The binder covers a patch on an endonuclease from Flavobacteriaceae that is formed by a largely hydrophobic strand, a helix bearing a phenylalanine, and a helical stretch rich in lysine and arginine. The binder is a nanobody (VHH), and residues are numbered sequentially along each chain, not by an antibody scheme. All structures and binding changes described here are computed, not measured.

Target sequence: MKKSHVYFMTNKNNTVIYIGVTANLLKRVYEHKTKKYKSAFTSKYNCDKLVYFEEYSDITQAITREKQLKAGNRKKRKV

Starting binder sequence: QVQLQESGGGLVQPGGSLRLSCTASESLFDDDYLGWYRQISGKERELVARIEIKDGSTDYSDSVKGRFTITRDNTKNTVYLQMNSLKRGDTAVYYCNAERLVNNFIDEIWGQGTQVTVSS

Folding the sequences together gives this model.
Amino acid sequence: MKKSHVYFMTNKNNTVIYIGVTANLLKRVYEHKTKKYKSAFTSKYNCDKLVYFEEYSDITQAITREKQLKAGNRKKRKV
Amino acid sequence: QVQLQESGGGLVQPGGSLRLSCTASESLFDDDYLGWYRQISGKERELVARIEIKDGSTDYSDSVKGRFTITRDNTKNTVYLQMNSLKRGDTAVYYCNAERLVNNFIDEIWGQGTQVTVSS
Repeated sequence: MKKSHVYFMTNKNNTVIYIGVTANLLKRVYEHKTKKYKSAFTSKYNCDKLVYFEEYSDITQAITREKQLKAGNRKKRKV
Repeated sequence: QVQLQESGGGLVQPGGSLRLSCTASESLFDDDYLGWYRQISGKERELVARIEIKDGSTDYSDSVKGRFTITRDNTKNTVYLQMNSLKRGDTAVYYCNAERLVNNFIDEIWGQGTQVTVSS
């Protein structure tokens, strides 16, 4: 059974953070490090350092967690 | 929260044209990107075209260069994808996407998708 992850990527200076969800953490991190999607913001801001992850048995739980984290980030913008 | 609403998908014959629209529910920041991805059945979602809101800089996948054009109307918070010379291989669900930086976090926003079918 395949585990799912919520994960954080950041740049060298820890100034820009990407939050993602994946069913294949190693592949996804490799894609970030090699800039597979050159036009994505993670490539623009060089977010190629994995600094945190949470493991879930169900992708739906990981997606729910991702949404909670992203909603909190948007609220902080208004403060 | 920004929400994206797509329209303009449908059924078209090979060689035909369609125009997709995507409207953001609020104004985007200058450094934000708005664009289109597609998911061909059985494949990963892939970039089609995107445009930077500030300066109108565009990026296209090789598979659509010369056939598709992305344009913007910042007064309507809308981008358009003009799709010409459509091929059966362009059949996919097309998703509008925005990328932005919010409180030092990269924020990705997706539309629900619109089906484009190229078939005779």

CDR3 supplies most of the starting interface, pairing its backbone with target I17 and reaching target F41 and R77. Binder Y33 in CDR1 and R50 in CDR2 meet the target between S39 and K44. Changes always refer to binder residues, and each round modifies the running best, initially the starting design.

## Round 1: L101Y

L101Y replaces a CDR3 leucine that rests against target V16. With this change, the binder is predicted to hold the target less firmly, and it is dropped. The variant cannot be placed reliably, but a larger, more polar ring may fit poorly beside the valine.

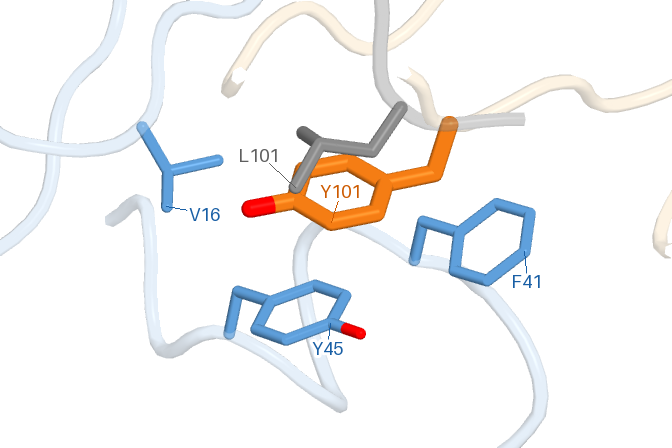
L101Y near target V16, F41 and Y45, with the old side chain gray, the new one orange and target residues blue. In every panel, a dashed line is a polar contact in that particular model; the text goes by what most predictions agree on, which may be fewer bonds.

## Round 2: D31L+R50V+E99K

In CDR1, D31 grazes target F41 and K44. R50 in CDR2 hydrogen-bonds to the backbone of target S39, and E99 in CDR3 to that of F41. Our model estimates that D31L+R50V+E99K diminishes binding, so the starting design stays. No dependable structure emerges. Valine and lysine are unlikely to reproduce those hydrogen bonds, although no single change can be blamed.

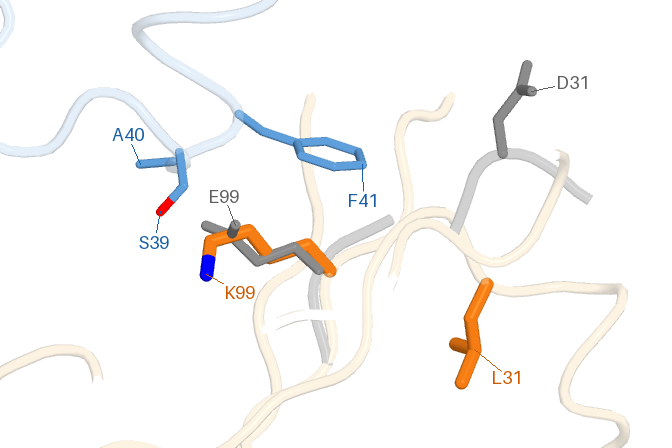
E99K and D31L, overlaid on the earlier design's pose, with target S39, A40 and F41.

## Round 3: F105K

F105K replaces the CDR3 ring that lies against target I17, I19 and N73. Where this change is made, predicted affinity slips, and F105 is retained. The new binding mode is uncertain, but a charged lysine is probably a poor cover for the isoleucines.

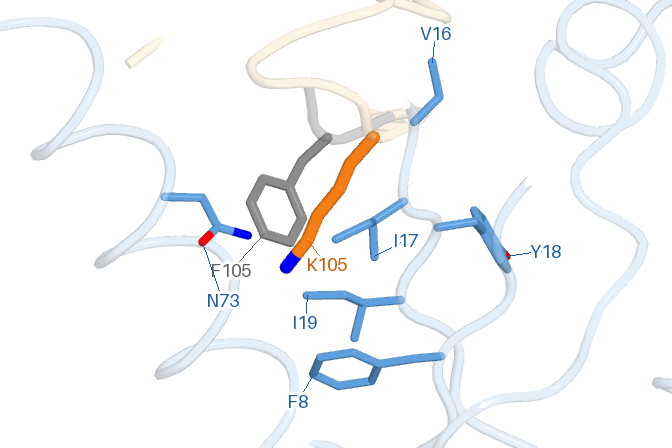
F105K, overlaid on the earlier design's pose, with target F8, I17, I19 and N73.

## Round 4: D107G

D107G removes the CDR3 carboxylate that forms a salt bridge with target R74. The computed effect is a probable impairment, and the change is discarded. The variant has no trustworthy pose. Glycine cannot make the salt bridge and may also loosen the loop.

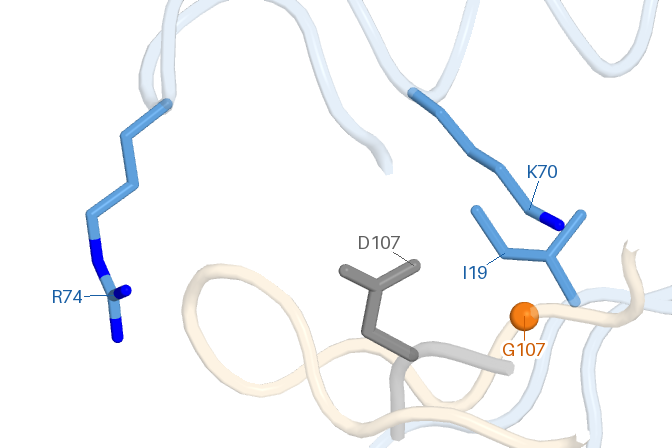
D107G with target I19, K70 and R74.

## Round 5: N104Y

N104 in CDR3 shares a backbone-to-backbone hydrogen bond with target I17. Were the binder to take on N104Y, the expected result would be essentially no change in binding, so N104 stays.

Tyrosine keeps the backbone bond, which likely explains the tolerance. Elsewhere, binder Y33 and R50 meet target A40 and binder E52 forms a salt bridge with target K44, while R50 loses its hydrogen bond to target S39.

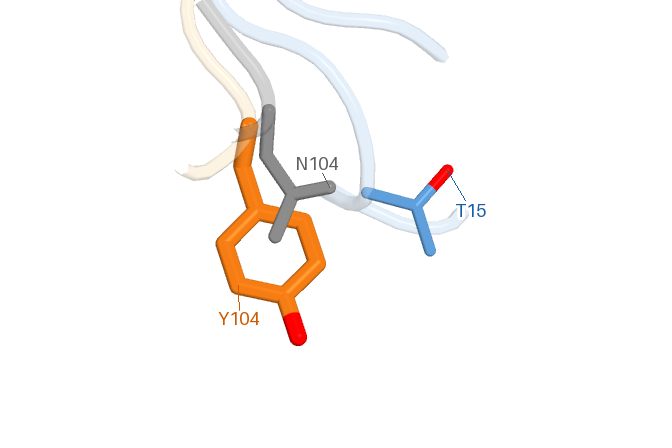
N104Y beside target T15.

## Round 6: N104H+F105R+E108G

These CDR3 changes affect N104, which pairs with target I17; F105, which covers target I17, I19 and N73; and E108, which contacts and hydrogen-bonds to target Y18. With N104H+F105R+E108G, the modelled binder holds the target less firmly, and the set is rejected. Its placement is unresolved. A positive charge at 105 is a plausible cause, as in round 3, but the other changes may contribute.

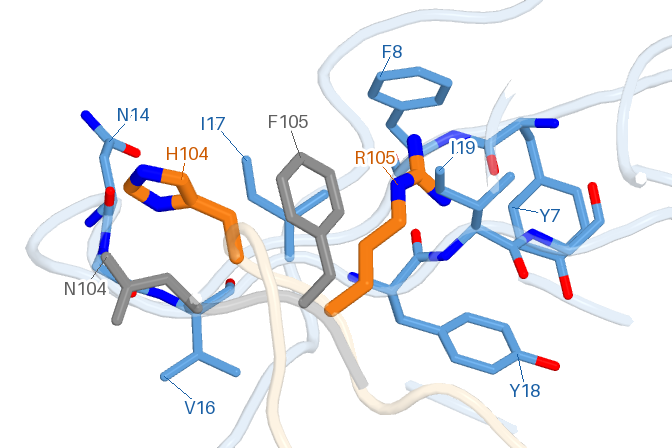
N104H and F105R, overlaid on the earlier design's pose, with target F8, T15, I17 and I19.

## Round 7: V102F

V102F enlarges a CDR3 side chain that sits against target R77. Our model estimates that this diminishes binding, and valine is kept. Without a reliable structure the cause is open, though the ring may be too bulky beside the target's basic helix.

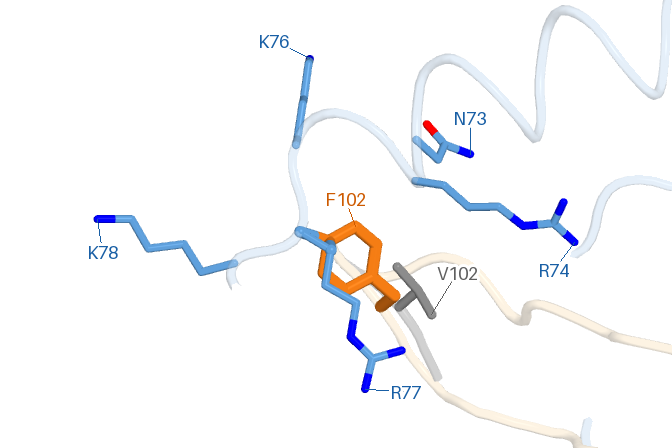
V102F with target N73, R74, K76 and R77.

## Round 8: D31Y

D31Y replaces the CDR1 aspartate that only brushes target F41 and K44. Where this change is made, predicted affinity climbs, and the variant becomes the running best.

Y31 has no persistent contact with the target. Instead, binder D32 settles against target F41, and binder Y33 and R50 meet A40. R50 loses its hydrogen bond to target S39, and binder N103 leaves target K76. The benefit appears indirect, perhaps through repositioning of CDR1.

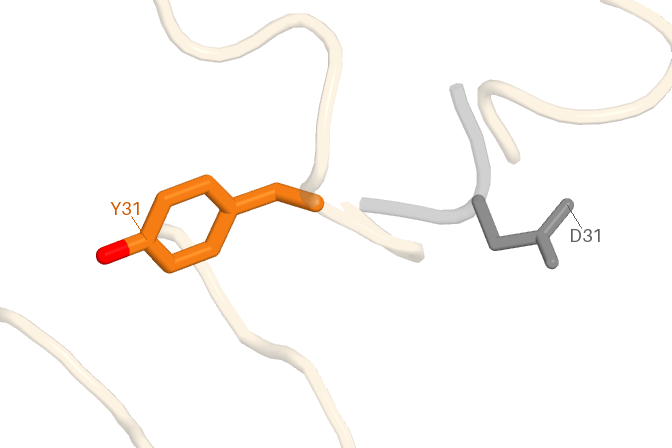
D31Y, with the old binder overlaid on the new pose and no target residue near enough to draw.

## Round 9: R50W

R50W replaces the CDR2 arginine that now lies against target A40. The computed effect is a probable impairment, and a large one, so the D31Y design remains the running best. The model cannot position this variant with confidence, and the contacts offer no explanation.

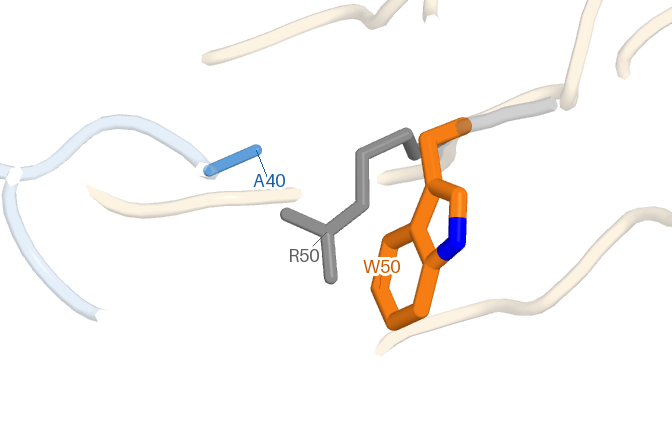
R50W, overlaid on the earlier design's pose, with target A40.

## Round 10: E108Q

In the running best, CDR3 residue E108 lies against target Y18 and hydrogen-bonds to Y18 and Y37. Were the binder to take on E108Q, the expected result would be a loss of binding, and the change is not adopted. No dependable pose is available. In this arrangement, the neutral amide may accept hydrogen bonds from the tyrosines less well than the carboxylate does.

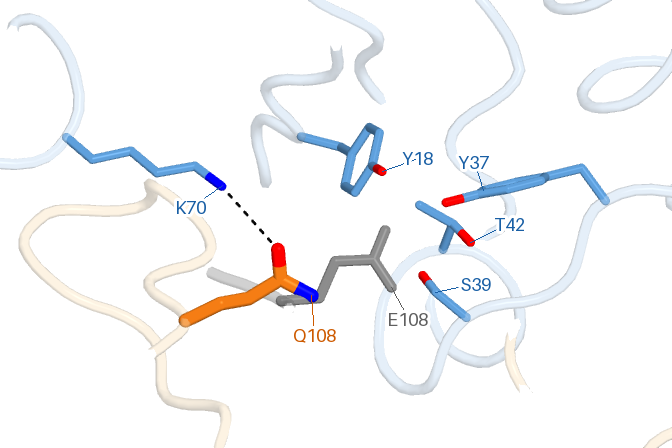
E108Q with target Y18, Y37, S39, T42 and K70.

## Round 11: R50W+D55G+R100F

In CDR2, R50 contacts target A40 and D55 has no lasting target contact. In CDR3, R100 sits near the similarly charged target R74. With R50W+D55G+R100F, the binder is predicted to hold the target more firmly, and all three changes join the running best.

W50 keeps the A40 contact, G55 stays clear of the target, and F100 lightly meets target F41, R74 and R77. Binder Y33, L47 and V102 gain contacts with target K44, S39 and N73, respectively. Binder E99 and I106 lose contacts with target S39 and T42, and binder N103 loses its hydrogen bond to the N73 backbone.

Relief of charge repulsion at 100 may help, but no change is isolated. Since R50W alone fares much worse, its effect seems to depend on the accompanying changes.

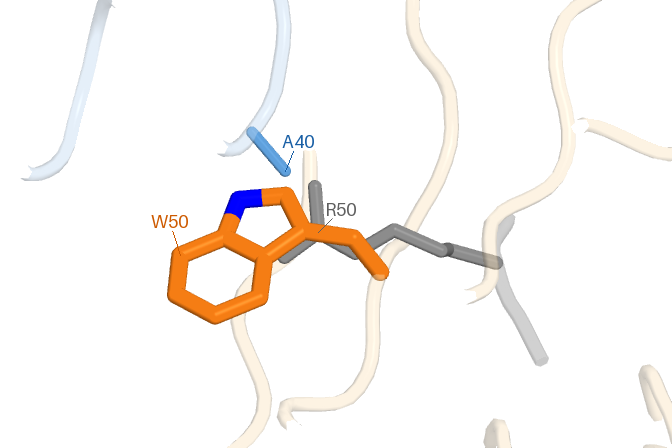
R50W beside target A40.

## Round 12: Y31D

Y31D restores the original aspartate in place of a CDR1 tyrosine with no stable target contact. Our model estimates that this diminishes binding, so Y31 stays.

D31 skims target F41. Binder F29 and F100 now lie against target R77, and binder D32 trades its contact with F41 for a salt bridge with R77. Together with round 8, this suggests that tyrosine helps by keeping D32 against F41.

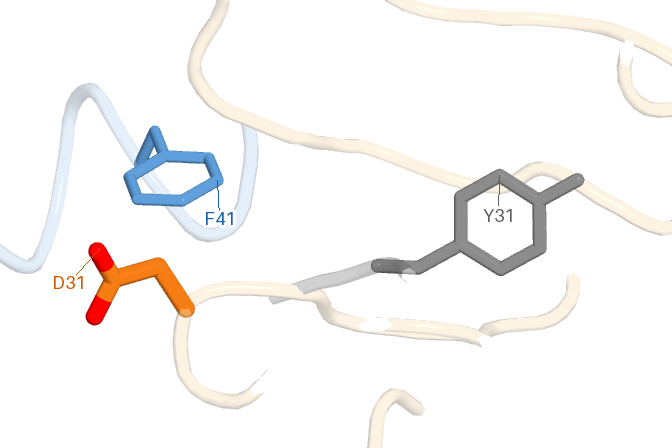
Y31D, with the old binder overlaid on the new pose, beside target F41.

## Round 13: W50R+G55K+F100I

W50 rests on target A40, G55 makes no sustained contact, and F100 grazes target F41, R74 and R77. Where W50R+G55K+F100I is made, predicted affinity slips, and the round 11 design stands.

R50 still meets A40, K55 stays off the target, and I100 brushes only F41. The contacts gained by binder Y33, L47 and V102 in round 11 disappear. Binder E99 and I106 regain target S39 and T42, and binder E108 hydrogen-bonds to target Y18. The interface seems to drift toward its earlier arrangement. Added positive charge may also be unwelcome on this basic target, but the effects cannot be separated.

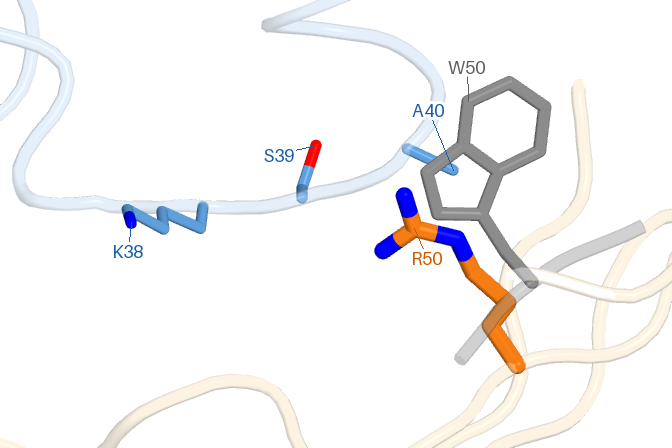
W50R with target K38, S39 and A40.

## Round 14: E108Q

In the current running best, E108 forms a salt bridge with target K70, and its backbone hydrogen-bonds to target R74. The computed effect of E108Q here is a probable improvement, and a large one, so the change is carried forward.

Q108 keeps the backbone bond but gives up the salt bridge, while binder V102 and D107 lose contacts with target R74 and K70, respectively. These losses do not explain the gain. The contrast with round 10 may reflect the residue's different surroundings, since the glutamate replaced here is no longer bonded to target Y18 and Y37.

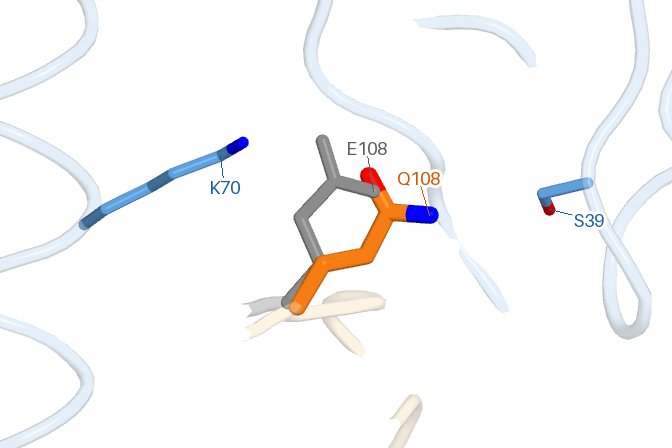
E108Q with target S39 and K70.

## Round 15: N104H

N104 now touches target T15 as well as pairing with the backbone of target I17. Were the binder to take on N104H, the expected result would be little or no change in binding, so the running best stands. Histidine preserves the pairing and hydrogen-bonds to the T15 backbone. As with tyrosine, the main chain seems to matter more than the side chain.

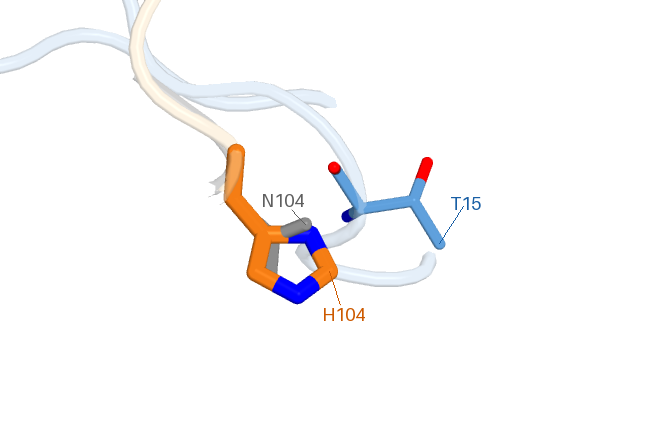
N104H beside target T15.

## Round 16: D30E

D30E lengthens an acidic CDR1 residue whose backbone hydrogen-bonds to target R77. With this change, the modelled binder holds the target about as firmly, and D30 is retained. E30 makes no consistent target contact, which suggests that the lost bond contributes little.

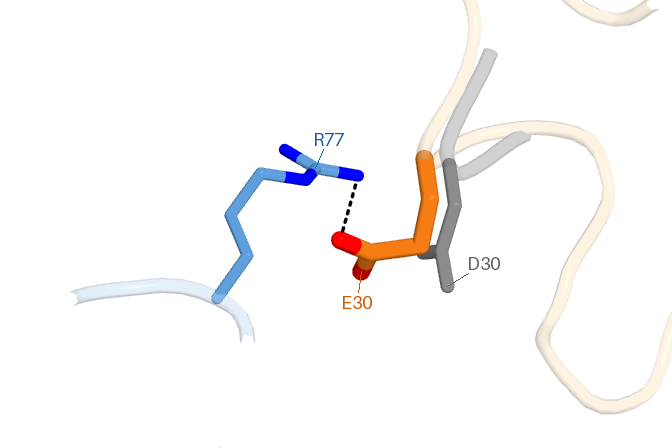
D30E beside target R77.

## Round 17: S57I+E99S+F100D

S57 in CDR2 has no regular target contact. In CDR3, E99 lies against target A40 and F41 and hydrogen-bonds to their backbones and to S39, while F100 rests on target R77. Our model estimates that S57I+E99S+F100D greatly diminishes binding, and the set is discarded.

The variant's pose is uncertain. Serine is probably too short to maintain the glutamate's hydrogen bonds, and aspartate offers R77 no aromatic face, but neither change is tested alone.

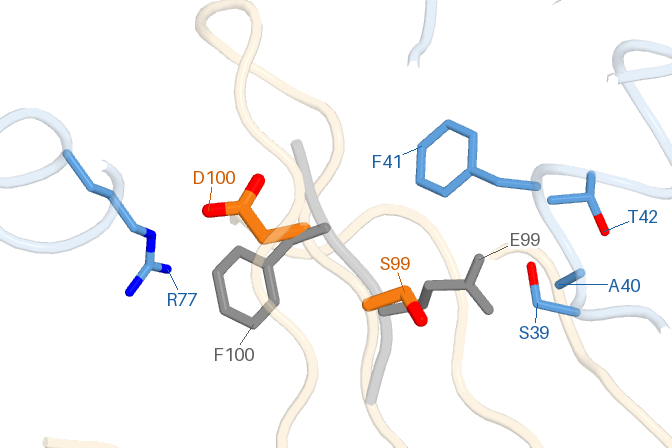
E99S and F100D, overlaid on the earlier design's pose, with target S39, A40, F41, T42 and R77.

## The best design and what the target favors

The overall best is the round 14 design, which carries D31Y+R50W+D55G+R100F+E108Q. It has a confidently modelled interface and is predicted to bind far better than the start.

Final binder sequence: QVQLQESGGGLVQPGGSLRLSCTASESLFDYDYLGWYRQISGKERELVAWIEIKGGSTDYSDSVKGRFTITRDNTKNTVYLQMNSLKRGDTAVYYCNAEFLVNNFIDQIWGQGTQVTVSS

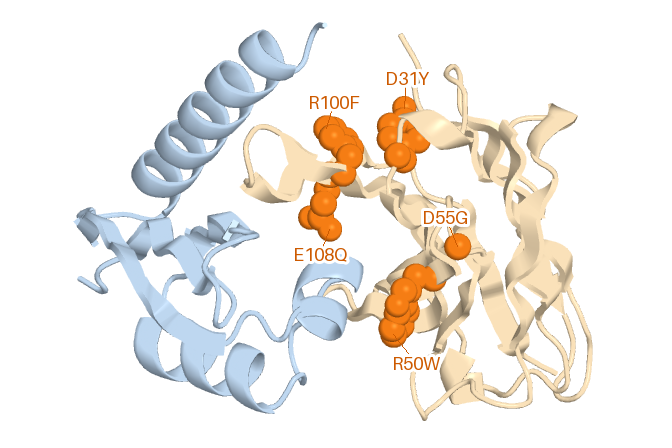
The final complex, with the target pale blue, the binder pale orange and side chains that differ from the start as orange spheres.

The predictions favor a hydrophobic CDR3 along the target's strand. Binder F105 covers target F8, I17 and I19, I106 lies against V16, Y18 and F41, and the backbones at 104 and 106 pair with I17. Position 104 accepts tyrosine or histidine as single changes, whereas aliphatic L101 and V102 are preferred to the aromatic replacements tried.

Acidic side chains are favored at specific sites. Binder D107 pairs with target R74, and binder E99 hydrogen-bonds to the S39 to F41 segment, although E99 is only ever replaced alongside other changes. At 108, neutral glutamine is preferred, but only once W50, G55 and F100 are present. That trio, which places aromatic rings against target A40 and R77, is supported only as a group. Tyrosine at 31 appears to help indirectly.

The predictions argue against positive charge at 105, added bulk at 101 or 102, removal of the acid at 107, and making R50W or E108Q without the changes that accompany them in the final design.